# Editing a nanobody against a RelE/ParE family toxin

Target, a type II toxin-antitoxin system RelE/ParE family toxin: MVSKLIITTDAEQDLDSIYDYILNHFLSPQAAENTMSNIKLGIKRILDIPEIGINVSERVGREFPAEQKLRMLIVGSYLVFYIIDAQTAVILRVTHQKRDWISLFK

Starting nanobody, numbered sequentially along the chain: QLQLVESGGGLVQAGGSMRLSCAASGSIFFKVMGWHRQAPGKQRELVAAIDAFETDYDDSVKGRFTISRDNTKNTVYLQMNSLKVEDTAVYYCARIHSTLGGESYYWGQGTQVTVSS

Structure prediction before any mutation:
């Protein structure tokens, strides 16, 4: 059971960038808020069901030096990358699906 | 860096109410925000914290104080009711950054709250 949530500095910066991108391209604070709320709901699902996300190593057919615990949850056009460390969920990155996100992980 | 500016402090009679505000320079949606206080000669202590999912309170203020936020205004609030003389302190808004190894704090300038009997 997950009892703690950590959003890394990188993930916070990702989220701020997504918010700013939506504001600048759609000129809609409401769309930006809706996107953030949907990502929040996705993170809530991770806290409730830690294994809900797709195992990234299995999906892409390769290993990552950080253990095979790397998971991703699809939330609309975005991917929420996380690991579970003991009872802590750690949100590592949040990226658009079309980004070359594999290059963010070793 | 996220900049934090507190307002709303002042003098209030015991039993009274006061609301503090903390304006942030950027998004607080996924950040852990808190109010801390420091009475003369004492260590700074957590009063209340809020993140995207939940709130938390020091036992001494439960039922009297309410932390809340408005993400569209990047603002955190502390509603203080049934104030006591022992609530007298400088109140600081903080952004709290947790890691597996501990917590880091980024502080505002503080606002004085004085509760008179």
């Amino acid at each position: 059971m997950v009892s703690k949530l950590i959003i890394t500095t990188d993930a916070e910066q990702d989220l701020d960038s997504i918010y700013d991108y939506i504001l600048n391209h759609f000129l809609s604070p409401q769309a930006a808020e809706n996107t953030m709320s949907n990502i929040k709901l996705g993170i809530k699902r991770i806290l409730d069901i830690p294994e809900i996300g797709i195992n990234v190593s299995e999906r892409v057919g390769r290993e990552f030096p950080a253990e095979q615990k790397l998971r991703m949850l699809i939330v609309g056009s975005y991917l929420v990358f996380y690991i579970i460390d003991a009872q802590t969920a750690v949100i590592l990155r949040v990226t658009h699906q079309k980004r070359d996100w594999i290059s963010l992980f070793k | 860096q996220l900049q934090l500016v507190e307002s709303g402090g002042g003098l209030v009679q015991a039993g009274g109410s006061m609301r503090l505000s903390c304006a942030a320079s950027g998004s607080i949606f996924f950040k852990v925000m808190g109010w801390h206080r420091q009475a003369p000669g004492k260590q700074r202590e957590l009063v209340a914290a809020i993140d995207a999912f939940e709130t938390d309170y020091d036992d001494s203020v439960k039922g009297r104080f309410t932390i809340s936020r408005d993400n569209t205004k990047n603002t955190v609030y502390l509603q203080m009711n049934s104030l006591k003389v022992e609530d007298t302190a400088v109140y600081y808004c903080a952004r709290i950054h947790s890691t597996l190894g501990g917590e880091s704090y980024y502080w505002g300038q503080g606002t004085q709250v004085t509760v008179s009997s």

All structures and binding outcomes here were predicted by computation rather than measured.

## Design 1: Ile29 and Lys95

Isoleucine in place of Phe29 and lysine in place of Arg95 in the binder were expected to leave affinity about the same. In CDR1, Phe29 had rested against the target's Glu33, Met36 and Lys40, whereas the smaller isoleucine reached only Met36. In CDR3, lysine preserved the positive charge and the salt bridge to target Glu12. Binder Phe53 also gained contact with target Leu47, perhaps offsetting the loss. Neither edit was kept.

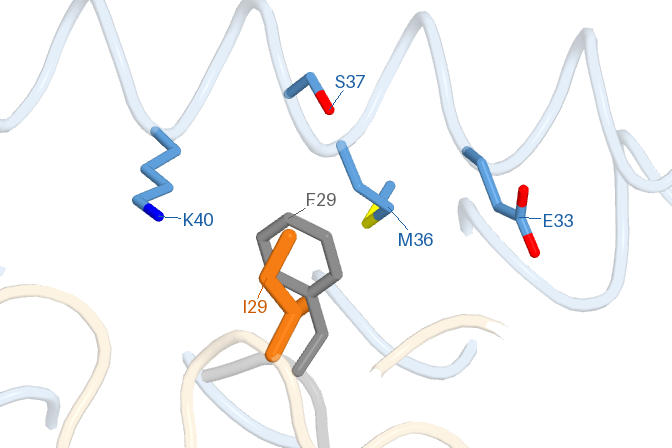
Binder Phe29 (gray) and its isoleucine replacement (orange) are shown with target Glu33, Met36, Ser37 and Lys40 (blue). These views use one predicted model apiece and draw its polar contacts as dashes; a bond that most other predictions lack is treated as absent in the text.

## Design 2: Lys29

With lysine in place of binder Phe29, predicted affinity fell far below that of the starting design, and the nanobody could not be placed reliably on the target. A charged side chain probably made a poor neighbor for the target's nonpolar Met36 and may have been repelled by its Lys40. Phe29 stayed.

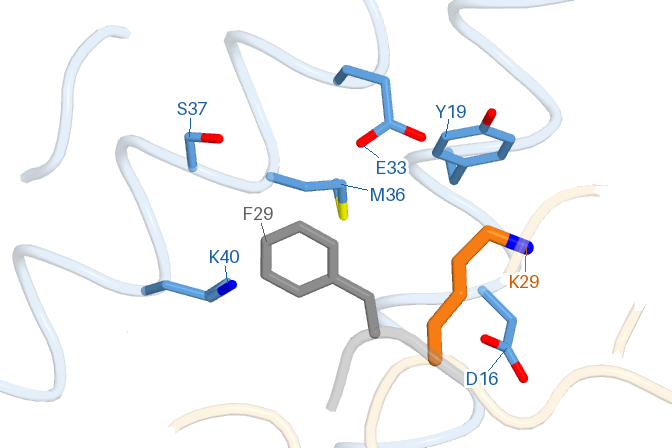
Lysine in place of Phe29 is shown with target residues including Glu33, Met36 and Lys40.

## Design 3: Trp30 and Glu53

Tryptophan in place of Phe30 and glutamate in place of Phe53 yielded a binder predicted to be much looser, with no dependable bound structure. Phe30, in CDR1, had nestled among the target's Ile7, Leu15, Met36, Ile39, Lys40 and Ile43. Phe53, in CDR2, had covered target Leu5, Lys40, Ile43 and Lys44. Tryptophan may have been too bulky, or glutamate costly to bury, but their effects could not be separated. Both were dropped.

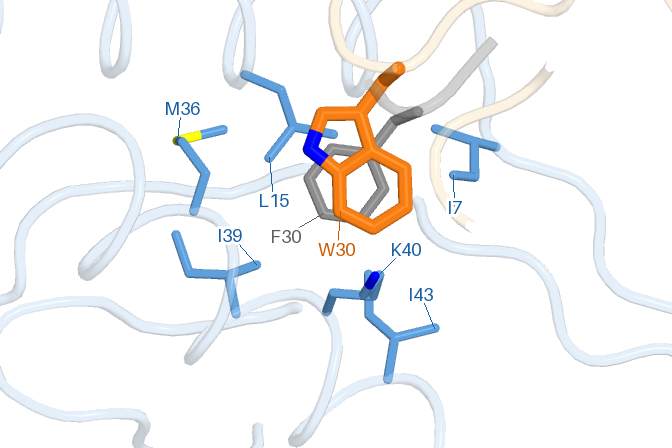
Tryptophan in place of Phe30 is shown with target Ile7, Leu15, Met36, Ile39, Lys40 and Ile43.

## Design 4: Met53

With methionine in place of Phe53, the binder was expected to grip more loosely than the best design so far. Methionine still met the target's Lys40, Ile43 and Lys44 but lost Leu5. Nonpolar character alone was apparently insufficient, since a broad, rigid ring can cover a surface that a thin, flexible chain cannot. Phe53 was retained.

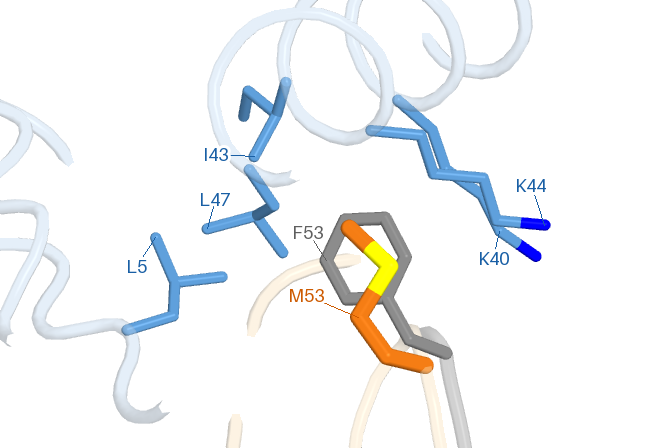
Methionine in place of Phe53 is shown with target Leu5, Lys40, Ile43, Lys44 and Leu47.

## Design 5: Asn98

With asparagine in place of binder Ser98, predicted binding held steady. Both small polar residues merely grazed target Ile6 from CDR3, so there was probably little to gain or lose. The edit was not adopted.

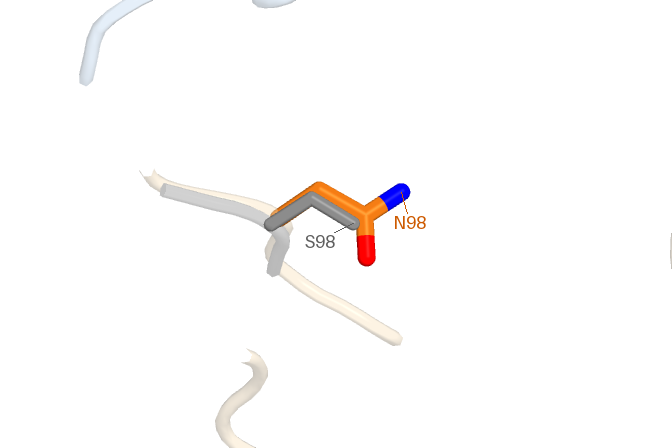
Asparagine in place of Ser98 is shown, with no target residue near enough to draw.

## Design 6: Gln53 and Leu95

For glutamine in place of Phe53 and leucine in place of Arg95, the prediction was sharply reduced binding, and no trustworthy complex emerged. Glutamine put a polar amide where the binder's ring had met target Leu5 and Ile43, while leucine could not form a salt bridge with target Glu12. Either change could have been responsible, and both were discarded.

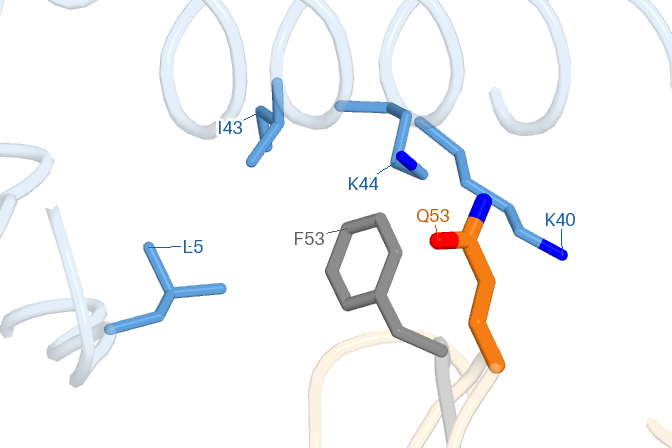
Glutamine in place of Phe53 is overlaid on the earlier design's pose, with target Leu5, Lys40, Ile43 and Lys44.

## Design 7: Asn30 and Leu97

Asparagine in place of Phe30 and leucine in place of His97 in the binder were expected to lower affinity greatly. The bound arrangement was uncertain. Small, polar asparagine seemed ill suited to the hydrophobic pocket Phe30 had filled, although replacing His97, which had leaned on target Thr9 from CDR3, may also have mattered. Neither edit survived.

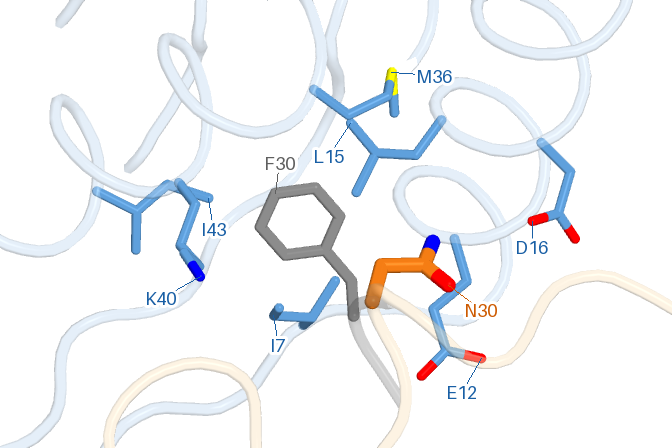
Asparagine in place of Phe30 is shown with target residues including Ile7, Leu15, Met36 and Ile43.

## Design 8: Glu98 and Phe105

With glutamate in place of Ser98 and phenylalanine in place of Tyr105, computed affinity hardly departed from that of the best design so far. Glutamate lay against target Lys4, whereas serine had only brushed target Ile6, but the new contact brought no evident benefit. Neither ring at binder position 105 touched the target consistently. The starting design remained the best.

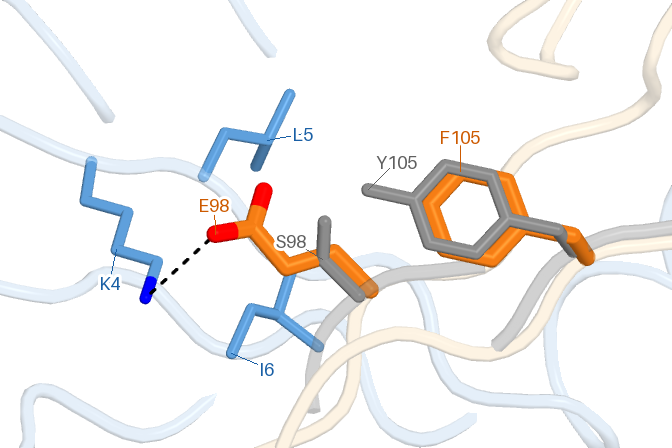
Glutamate in place of Ser98 and phenylalanine in place of Tyr105 are shown with target Lys4, Leu5 and Ile6.

## Design 9: Arg31

Arginine in place of Lys31 yielded a binder predicted to be tighter. The CDR1 lysine had formed a salt bridge with target Asp16. Arginine kept it and added both packing and a salt bridge with target Glu12, probably because its broad guanidinium group could span acids one helical turn apart. Although binder Phe29 lost contact with target Glu33, this became the best design so far.

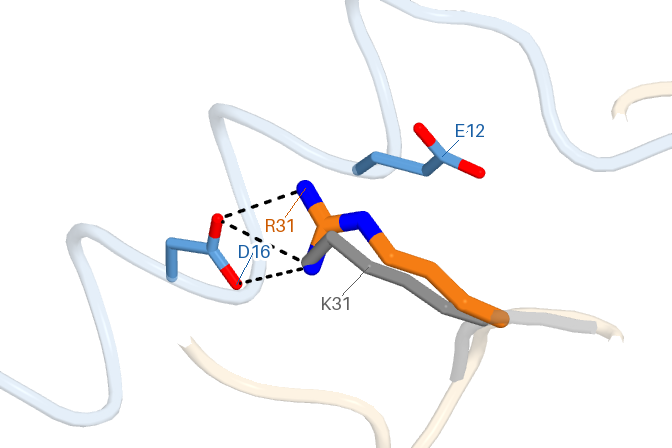
Arginine in place of Lys31 is shown with target Glu12 and Asp16.

## Design 10: Met29 and Trp100

With methionine in place of Phe29 and tryptophan in place of Leu100, the binder was expected to hold the target more loosely than the Arg31 design did. Methionine kept target Met36 but lost Lys40. In CDR3, tryptophan traded leucine's contact with target Ile6 for Asp85 and Val90. Binder Phe53 gained target Leu47 while binder Phe30 lost target Ile39, suggesting a shifted fit that could not be assigned to either edit. Both were dropped.

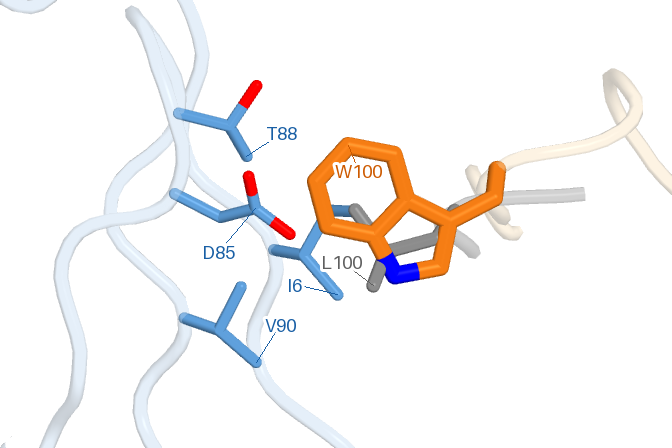
Tryptophan in place of Leu100 is shown with target Ile6, Asp85, Thr88 and Val90.

## Design 11: Lys56 and Tyr97

For lysine in place of Asp56 and tyrosine in place of His97, the prediction was enhanced binding. Binder position 56, in CDR2, had no lasting target contact before or after. His97 had by now only skimmed the target's Ile7, Thr8, Thr9 and Glu12, and tyrosine just grazed Thr9. Binder Leu100 gained target Val90, but the contacts did not clearly explain the improvement. Both edits were carried forward.

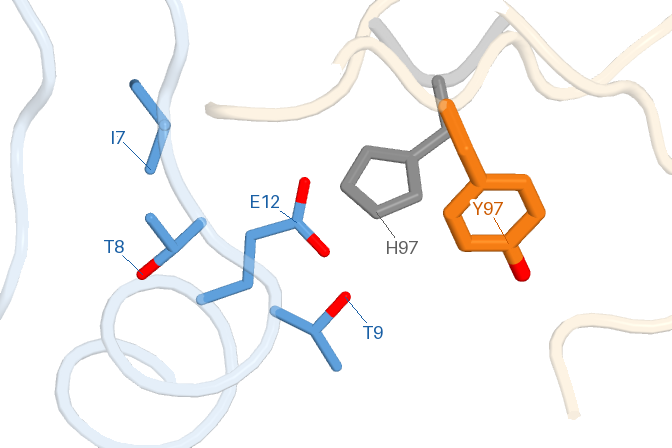
Tyrosine in place of His97 is shown with target Ile7, Thr8, Thr9 and Glu12.

## Design 12: Ile52 and Glu98

Isoleucine in place of Ala52 and glutamate in place of Ser98 in the binder were expected to raise affinity further. In CDR2, isoleucine kept alanine's packing against target Lys40 but lost the backbone hydrogen bond to it. Glu98 only brushed target Leu5 and Ile6. Elsewhere, binder Phe53 reached target Leu47, and binder Tyr97 settled onto target Thr9. Closer packing overall may have explained the gain, though neither edit was tested alone. Both joined the best design so far.

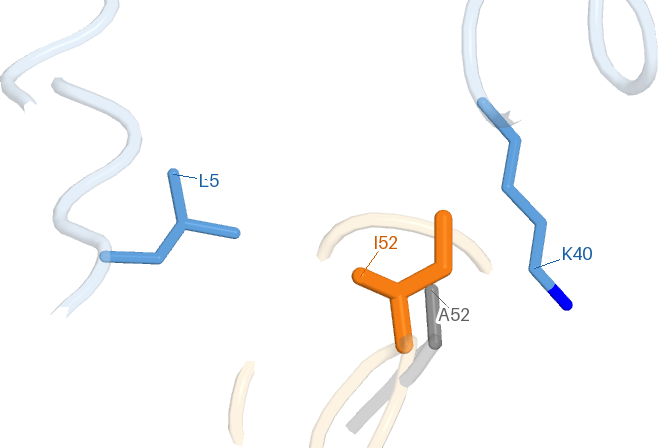
Isoleucine in place of Ala52 is shown with target Leu5 and Lys40.

## Design 13: Met29 and Gln52

With methionine in place of Phe29 and glutamine in place of Ile52, predicted affinity declined. Methionine again lost target Lys40. Glutamine gave up packing on that lysine for a backbone hydrogen bond to it and contact with target Ile7, while binder Leu100 lost target Asp85. Poorer coverage of the lysine's hydrocarbon stem, involving both edits, was a plausible cause. Neither was kept.

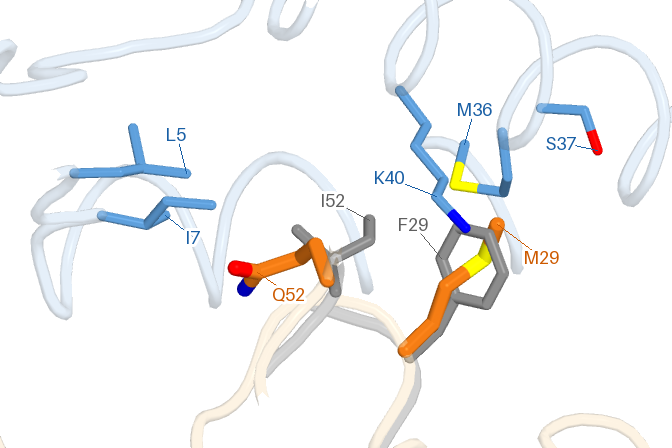
Glutamine in place of Ile52 and methionine in place of Phe29 are shown with target Leu5, Ile7, Met36, Ser37 and Lys40.

## Design 14: Asn95

Asparagine in place of Arg95 yielded a binder predicted to be far looser. The short, neutral side chain lost the salt bridge to target Glu12 and found no stable partner. Along CDR3, Tyr97 lost its packing on target Thr9, as did Leu100 on target Ile6 and Asp85. Binder Glu98 gained a salt bridge to target Lys4 and packing on Ile6, but these did not compensate. Arg95 apparently anchored the loop, and it was retained.

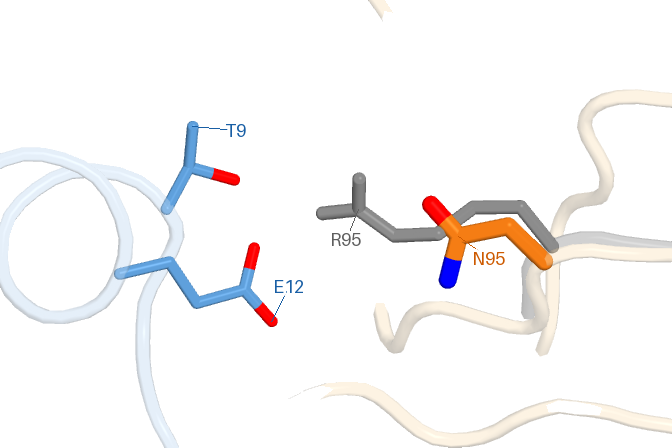
Asparagine in place of Arg95 is shown with target Thr9 and Glu12.

## Design 15: His97

With histidine back in place of Tyr97, the binder was expected to grip less tightly than the best design so far. Tyrosine had rested on target Thr9, whereas histidine only skimmed Thr9 and Ile7, and binder Leu100 lost target Asp85 and Val90. This reversal isolated a benefit of tyrosine, whose larger ring perhaps helped position CDR3. Tyr97 stayed.

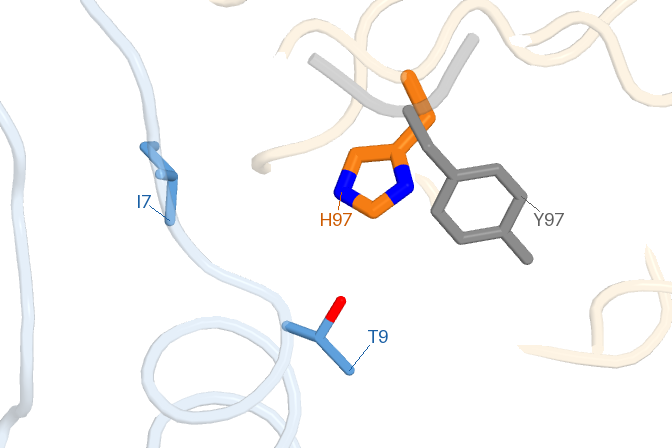
Histidine in place of Tyr97 is shown with target Ile7 and Thr9.

## Design 16: Val30 and Val100

For valine in place of both Phe30 and Leu100, the prediction was much weaker binding, with no reliable placement of the nanobody. Although hydrophobic, valine may have been too short to fill Phe30's pocket, to reach Leu100's target partners Ile6, Asp85, Thr88 and Val90, or both. The edits were discarded.

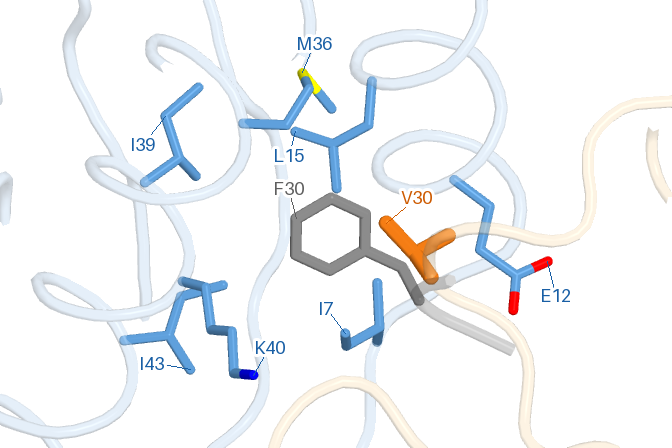
Valine in place of Phe30 is shown with target residues including Ile7, Leu15, Met36, Ile39 and Ile43.

## The final design

Design 12 was the best overall, with a confidently modeled interface and far better predicted binding than the start. It carried Arg31, Ile52, Lys56, Tyr97 and Glu98.

Final sequence: QLQLVESGGGLVQAGGSMRLSCAASGSIFFRVMGWHRQAPGKQRELVAAIDIFETKYDDSVKGRFTISRDNTKNTVYLQMNSLKVEDTAVYYCARIYETLGGESYYWGQGTQVTVSS

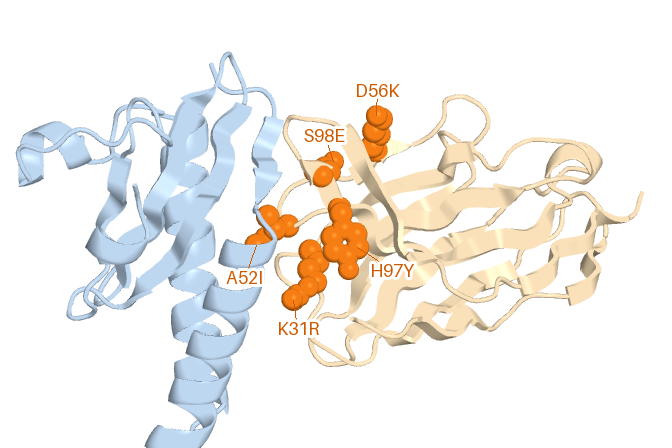
The final complex is shown with the target in pale blue, the binder in pale orange and the side chains changed from the start as orange spheres.

## What the target wanted from a binder

The predictions favored phenylalanines at binder positions 29, 30 and 53, gathered around the target helix bearing Met36, Lys40 and Ile43, with Ile52 alongside. They also favored positive charges facing the target's acids: Arg31 spanning Glu12 and Asp16, and Arg95 paired with Glu12. Isoleucine at 29 and lysine at 95 were tolerated together. In CDR3, they favored tyrosine at 97 against target Thr9, and leucine at 100 against the target strands bearing Ile6 and Val90. Binder position 98 appeared permissive, and the contribution of Lys56 remained unresolved.

Single edits argued against lysine at binder position 29, methionine at 53, asparagine at 95 and histidine at 97. Paired edits argued, less conclusively, against methionine at 29, resizing the side chains at 30 or 100, and placing polar groups at 30, 52 or 53.